The surface this binder covered on its target, a bacterial RelB/DinJ family antitoxin, was mostly greasy, with acidic side chains around it. Proteins of this family bind and neutralise a partner toxin. Every structure described here was modelled by computer, and each edit's effect was judged by comparing predicted interfaces, so nothing was measured and real binding remains unknown.

Target sequence: MASTPTNLTIPIDPELKAQAKALFDELGLSLSGACNIFLRQAVREGRIPFEITLNSPAGKNAAPSESKK

Starting binder, the first reference: EKKSTAEIIKEAISTARRVLERIKSGEDSGSPDEIAAEILMAYLIGIAAYILAARNGNEELAREAAELIKEVREVM

A model of the two together, with the target as the first chain:
Amino acid sequence: MASTPTNLTIPIDPELKAQAKALFDELGLSLSGACNIFLRQAVREGRIPFEITLNSPAGKNAAPSESKK
Amino acid sequence: EKKSTAEIIKEAISTARRVLERIKSGEDSGSPDEIAAEILMAYLIGIAAYILAARNGNEELAREAAELIKEVREVM
């Protein structure tokens, strides 16, 4: 939003980055947003969190789809 | 032009595995920081892929995502 944030620029496989972005777009989250959430969580807990949800705090995961009838 | 959610998941897992294979074989020429970033990105891919596959009822892709997560944890 403001231009105060800094950028983290680390060379990584460009296809890896693009695929991650496509997945997070499907979850309704930007790649940078997902990375910031993960980093904040990992720093706060001092470990790699497995159960990070990528949904916004205002939303929930959609109900699971069973099978089509 | 338009990819299905299943195709997006499958391609992301495939790409992450390829990168992990390069790291595990010692063929990744990146610095330790670059390799760590790739490992973390592969982990995030695994988590997102698992959530999306489970939402779509795609048990095969959910299992593949879980396997990717296990592979990432082995190199962490």

On the target, Leu16, Ala20, Leu23, Phe24 and Phe38 formed the oily core of the site, with Glu15, Glu26 and Asp13 supplying negative charge and Ile48 to Ile52 forming a loop alongside. The binder met them with two helices. Helix 1 offered Thr5, Ile8, Ala12, Arg18 and Arg22; helix 2 offered a run of mostly hydrophobic residues from Leu40 to Leu52.

The first design combined arginine 22 to leucine, tyrosine 43 to arginine, isoleucine 47 to leucine and arginine 55 to glutamate. It was a far poorer predicted binder, and the reference stayed. Arg22 had formed a salt bridge with target Asp13, while Tyr43 had touched Phe38 and Ile48 and hydrogen-bonded to the backbone of Pro49. The model could not place the edited binder reliably. Leucine cannot replace arginine's charge, which may have contributed, but the four edits were not separated.

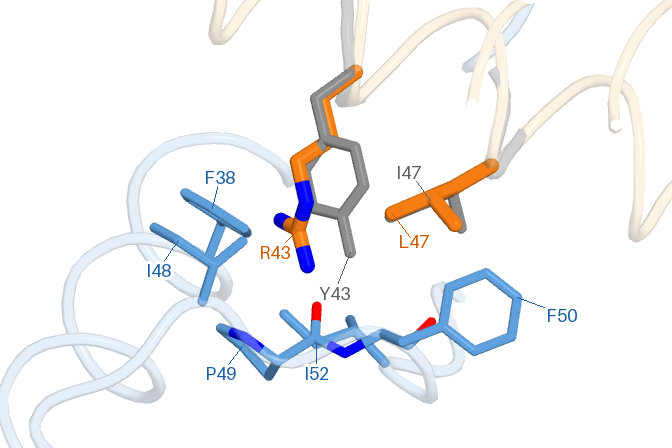
Tyrosine 43 to arginine and isoleucine 47 to leucine, with the old side chain gray, the new one orange and target residues Phe38, Ile48, Pro49, Phe50 and Ile52 blue; the variant is laid onto the earlier design's pose. Each close-up shows one of several predicted models, with close polar atoms joined by dashes; the text goes by what most predictions agree on, which may be fewer bonds.

Next came glutamate 34 to arginine, alanine 49 to valine and isoleucine 69 to arginine. Predicted binding hardly moved, so the reference was kept. On helix 2, Arg34 kept the old contact with target Pro11 and added Ile12, and Val49 rested more firmly on Leu23. Elsewhere, Ala12 lost its contact with Gln19. Perhaps these small changes offset one another.

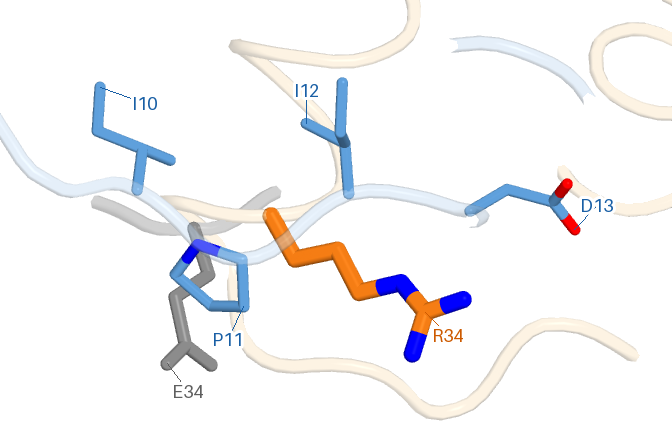
Glutamate 34 to arginine, shown with target residues Ile10, Pro11, Ile12 and Asp13.

The following design carried isoleucine 8 to glutamine and methionine 41 to histidine. Computed binding went down sharply, and the reference stood. Ile8 had lain against target Ala22, Leu23 and Glu26, and Met41 against Ile12, Leu16, Ala20 and Leu31. No dependable arrangement was predicted afterwards. Both new side chains were more polar, which probably suited these largely oily surroundings poorly.

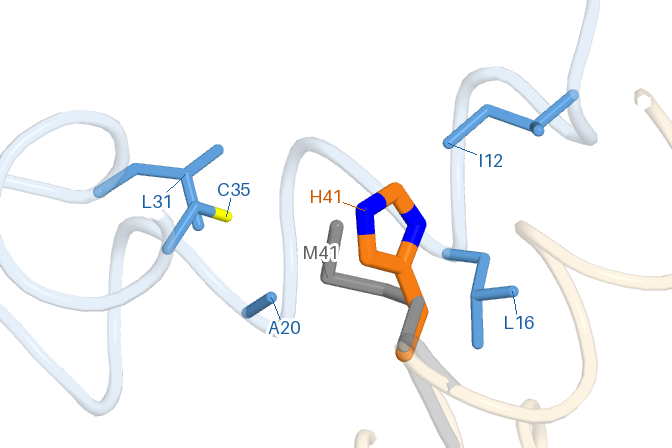
Methionine 41 to histidine, shown with target residues Ile12, Leu16, Ala20, Leu31 and Cys35, the variant laid onto the earlier design's pose.

Another design joined leucine 40 to glutamate, alanine 49 to glycine, leucine 52 to valine and arginine 73 to glutamate. It was predicted to bind worse, and was not carried forward. Leu40 had covered target Phe38, and Leu52 had reached Leu23, Glu26 and Leu27; the new contacts could not be read with confidence. A charge facing Phe38 was a plausible cost, though any of the four may have mattered.

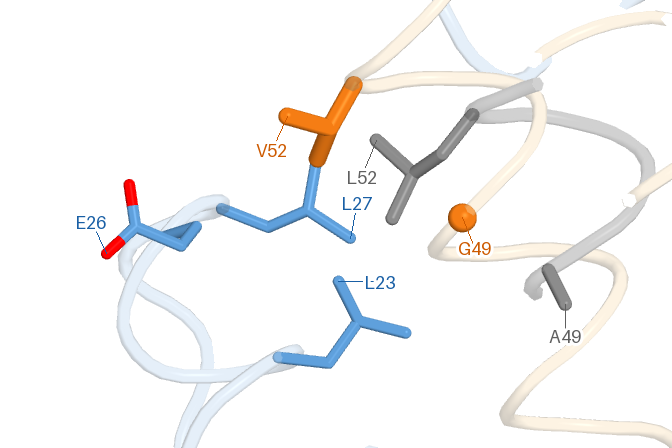
Leucine 52 to valine and alanine 49 to glycine, shown with target residues Leu23, Glu26 and Leu27.

Helix 1 then received threonine 5 to serine and alanine 12 to phenylalanine. The result was a large predicted loss, leaving the reference unchanged. Thr5 had hydrogen-bonded to target Glu26, and the small Ala12 had sat against Gln19 and Leu23. The model lost a clear pose. Serine keeps threonine's hydroxyl, so the much bulkier phenylalanine was the likelier problem, but the pair was never split.

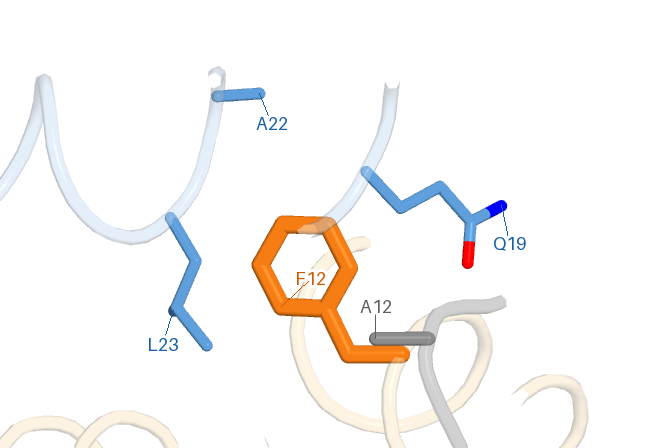
Alanine 12 to phenylalanine, shown with target residues Gln19, Ala22 and Leu23.

In the next design, glutamate 38 became glutamine and leucine 44 became isoleucine. Computed binding was essentially level, and the reference remained. Gln38 kept the hydrogen bond to the backbone of target Asp13 and the contact with Ile12, but left Leu16. Ile44 still touched Phe24 and Phe38. The similar size of each replacement probably explains the small effect.

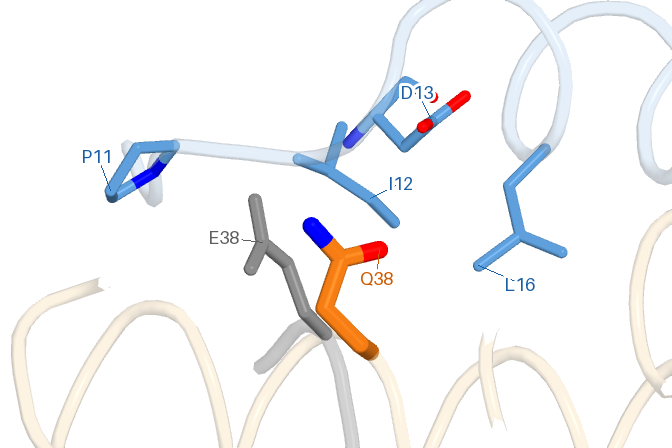
Glutamate 38 to glutamine, shown with target residues Pro11, Ile12, Asp13 and Leu16.

Leucine 40 to lysine was paired with isoleucine 69 to threonine. This was a far worse predicted binder, so neither edit was kept. Leu40 had rested on target Phe38, whereas Ile69 had no steady contact to lose. The new pose was too uncertain to interpret, but a positive charge in place of an oily side chain was a reasonable suspect.

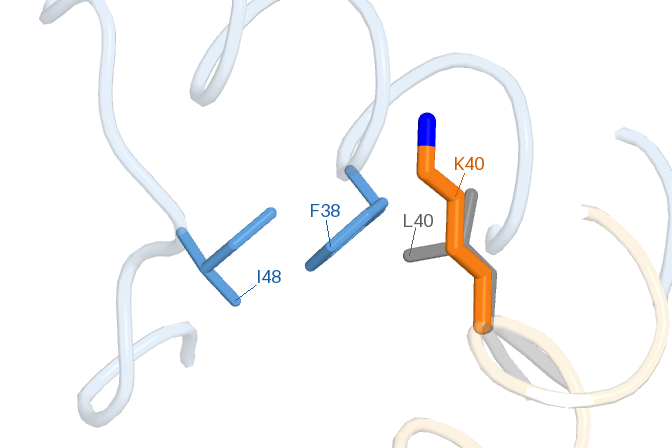
Leucine 40 to lysine, shown with target residues Phe38 and Ile48, the variant laid onto the earlier design's pose.

Methionine 41 to leucine came together with leucine 44 to methionine. The pair was a better predicted binder and became the reference. Leu41 kept target Leu16 and Ala20 but gave up Ile12 and Leu31. Met44 held Phe24 and Phe38 and added Ala34 and Cys35. Methionine's longer, still oily side chain may have helped at 44, though the two edits were not tested apart.

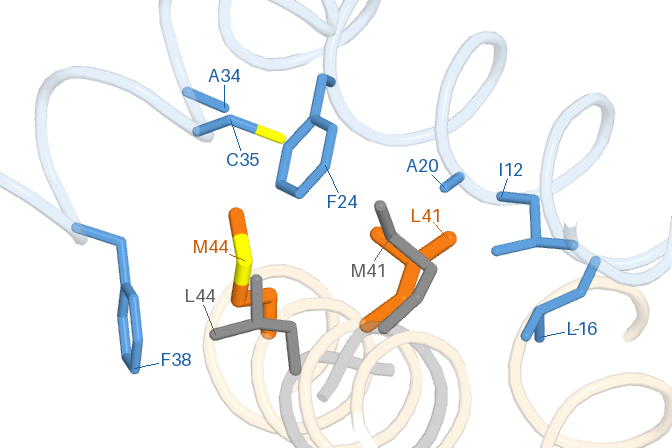
Methionine 41 to leucine and leucine 44 to methionine, shown with target residues Ile12, Leu16, Ala20, Phe24, Ala34, Cys35 and Phe38.

On that reference, tyrosine 43 was changed to leucine and alanine 48 to glycine. Computed binding went up, and both edits were carried forward. Tyr43 had hydrogen-bonded to the backbone of target Pro49, Phe50 and Glu51; Leu43 had no such bonds and lay against Phe38 and Phe50. Gly48 made only slight contact, while neighbouring Ala49 gained Leu23 and Leu52 lost it. The contacts alone do not explain this gain.

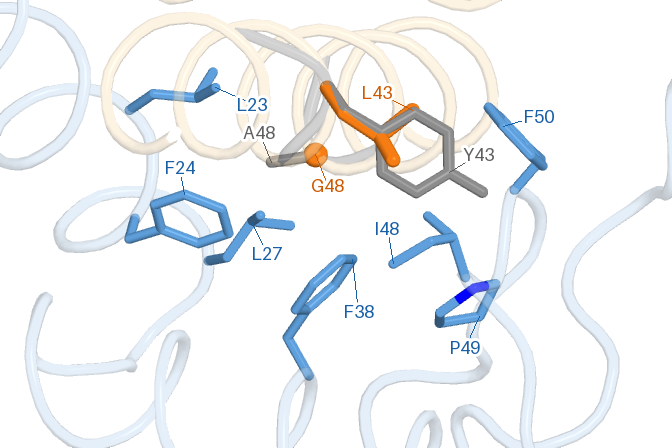
Tyrosine 43 to leucine and alanine 48 to glycine, shown with target residues Leu23, Phe24, Leu27, Phe38, Ile48, Pro49 and Phe50, the old binder laid onto the new pose.

Threonine 5 to lysine and valine 19 to serine followed on helix 1. They made next to no predicted difference, and the reference held. Lys5 exchanged a hydrogen bond with target Glu26 for a salt bridge, as its positive charge allows. Ser19 kept Leu16 but lost Asp13. One interaction with Glu26 had simply replaced another, which may be why little changed.

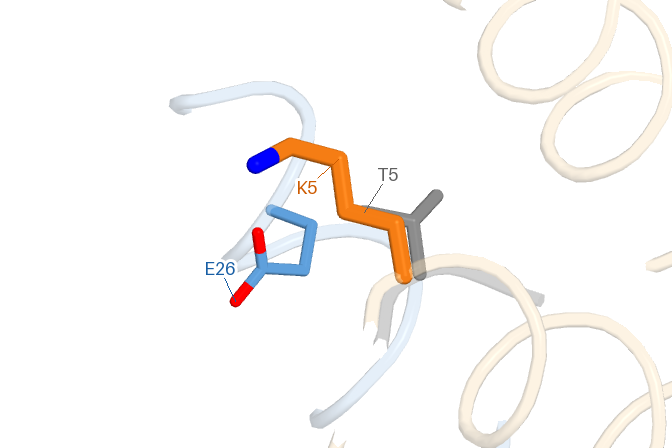
Threonine 5 to lysine, shown with target residue Glu26.

Three helix 2 edits came next: glutamate 38 to serine, leucine 40 to isoleucine and isoleucine 47 to leucine. Together they gave a predicted gain and formed the new reference. Ser38 lost the hydrogen bond to the backbone of target Asp13 and kept only faint contacts. Ile40 still covered Phe38 and Ile48, and Leu47 kept Ile52 while exchanging Phe50 for Glu51. Nothing in these contacts clearly accounts for the improvement.

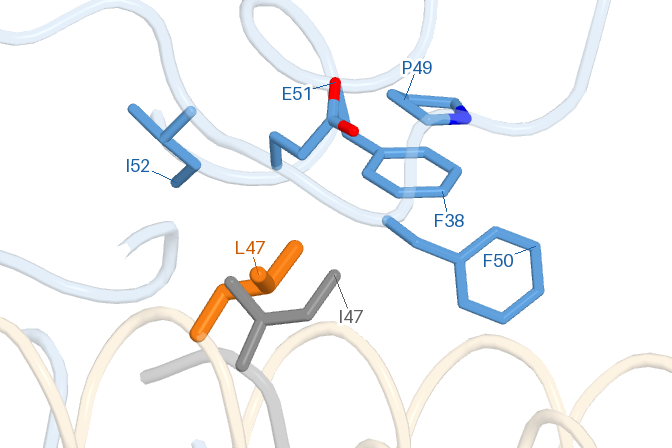
Isoleucine 47 to leucine, shown with target residues Phe38, Pro49, Phe50, Glu51 and Ile52.

Alanine 36 to phenylalanine and alanine 42 to isoleucine then added bulk to helix 2. Predicted binding stayed about the same, and the reference was retained. Neither alanine had steadily touched the target; Phe36 now met Ile48, and Ile42 met Leu16. Extra oily contact evidently did not guarantee a predicted gain, and the contacts do not show what offset it.

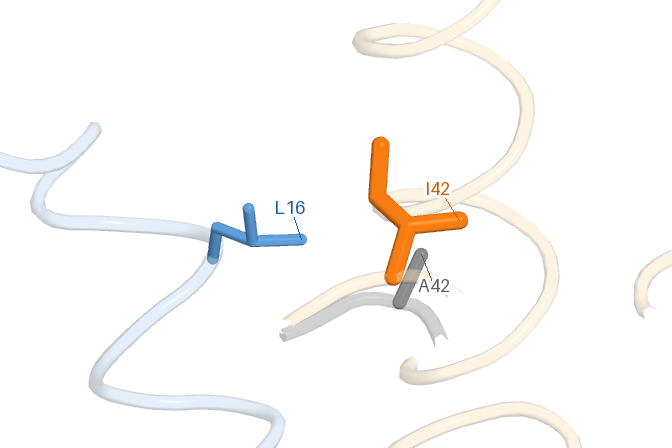
Alanine 42 to isoleucine, shown with target residue Leu16.

The next design had glycine 48 to serine and isoleucine 51 to phenylalanine. It was predicted to bind much worse, and the reference survived. Gly48 had lightly met target Leu23, Phe24 and Leu27, and Ile51 had rested on Leu27 and Leu54. No reliable new pose emerged. The larger phenylalanine may have fitted badly, but serine's share was not isolated.

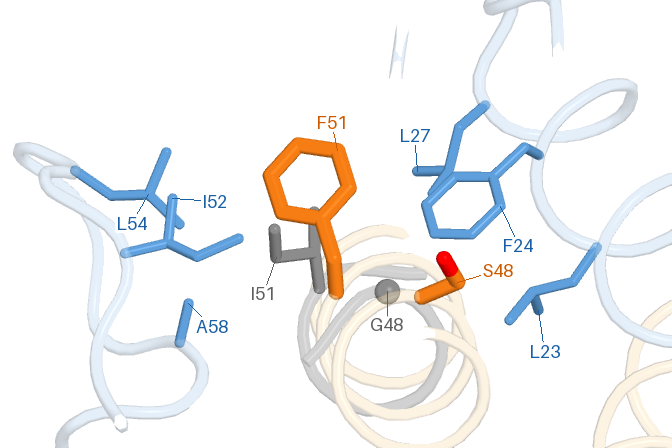
Isoleucine 51 to phenylalanine and glycine 48 to serine, shown with target residues Leu23, Phe24, Leu27, Ile52, Leu54 and Ala58, the variant laid onto the earlier design's pose.

Isoleucine 9 to glycine, arginine 18 to lysine, isoleucine 45 to phenylalanine and methionine 76 to asparagine were then combined. Computed binding fell heavily, so all four were dropped. Lys18 lost the salt bridge to target Glu15, Phe45 lost Leu16, and Asn76 kept only a weak touch on Ile48. Thr5 also lost its hydrogen bond to Glu26. The combined loss of charged and oily contacts probably weakened the predicted interface.

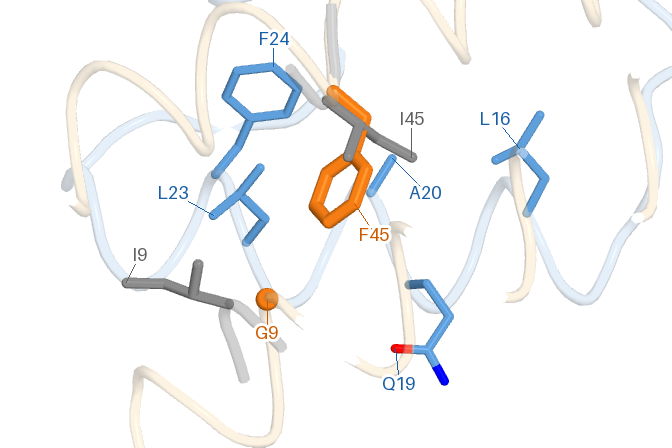
Isoleucine 45 to phenylalanine and isoleucine 9 to glycine, shown with target residues Leu16, Gln19, Ala20, Leu23 and Phe24.

Another four-edit design held glutamate 11 to serine, valine 19 to serine, aspartate 33 to glutamate and tyrosine 50 to arginine. It was the better predicted binder and replaced the reference. Ser11 hydrogen-bonded to target Gln19, as did the backbone of Ala12. Ser19 kept Leu16, Glu33 reached Pro11, and Arg50, like Tyr50, had no steady contact. The added polar contacts with Gln19 may have helped.

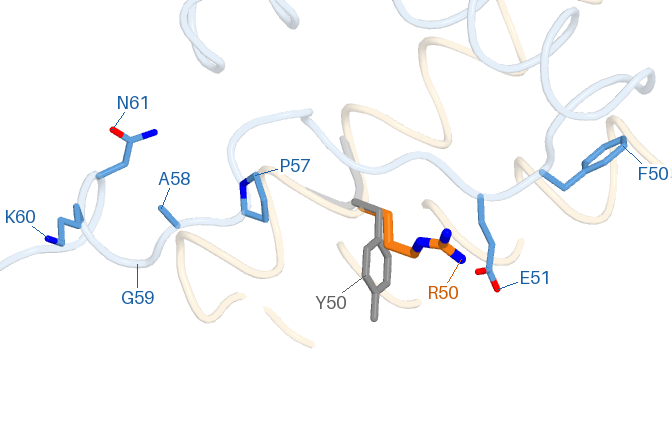
Tyrosine 50 to arginine, shown with target residues Phe50, Glu51, Pro57, Ala58, Gly59, Lys60 and Asn61.

Last came lysine 2 to proline, aspartate 28 to tyrosine, alanine 36 to arginine and asparagine 56 to glutamate. This was a far poorer predicted binder, and the reference stayed in place. None of the four original residues had steadily touched the target, and the model could not settle the new pose. The contacts therefore offer no explanation.

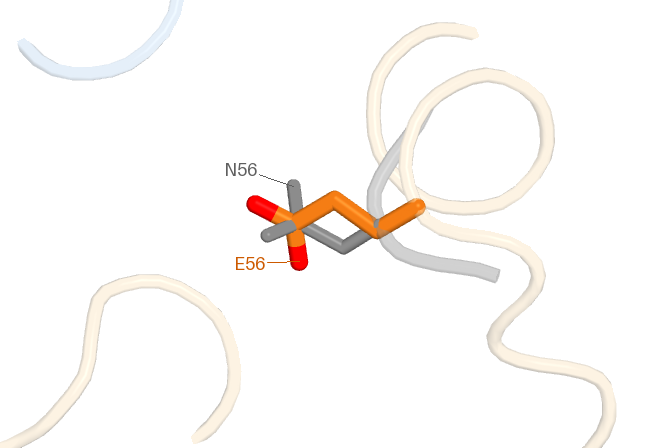
Asparagine 56 to glutamate, with the variant laid onto the earlier design's pose and no target residue close enough to be drawn.

The overall best was therefore the design with serine 11, serine 19, glutamate 33 and arginine 50 added to the earlier gains. It was a far better predicted binder than the start, with a confidently modelled interface.

Final binder: EKKSTAEIIKSAISTARRSLERIKSGEDSGSPEEIAASIILALMIGLGARILAARNGNEELAREAAELIKEVREVM

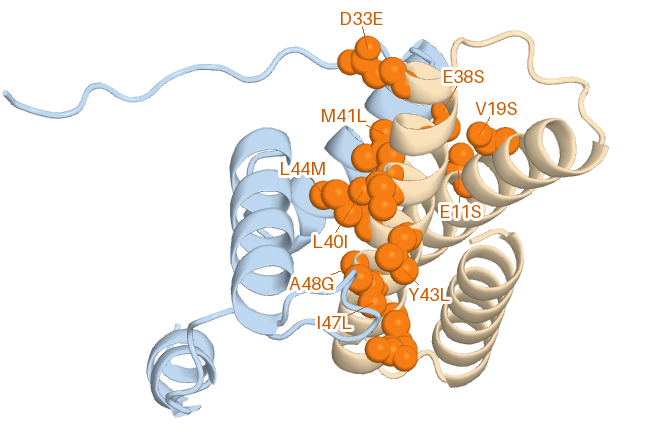
The whole final complex, with the target pale blue, the binder pale orange and the side chains that differ from the start as orange spheres.

What this target wanted, by these predictions, was an oily face on helix 2. Positions 40, 41, 43, 44, 45 and 47 carried it, meeting Leu16, Ala20, Leu23, Phe24, Phe38 and the loop around Phe50. The predictions favored isoleucine at 40, leucine at 41, 43 and 47, and methionine at 44, while isoleucine 45 was best left alone. Charge at 40 or 43 and histidine at 41 appeared only in designs that lost, always with other edits, so avoiding them is sensible but not proven.

On helix 1, the predictions favored keeping Ile8 on Ala22 and Glu26, a small residue at 12, and Arg18 and Arg22 opposite Glu15 and Asp13. Position 5 accepted threonine or lysine facing Glu26, and serine suited 11 and 19 in the final design. Glycine at 48 belonged to a gain, whereas serine there failed only alongside phenylalanine 51, so the blame remains open. The hydrogen bonds from Glu38 and Tyr43 proved dispensable in the model. Bulk at 12 or 51 was best avoided, and even positions away from the interface deserved caution.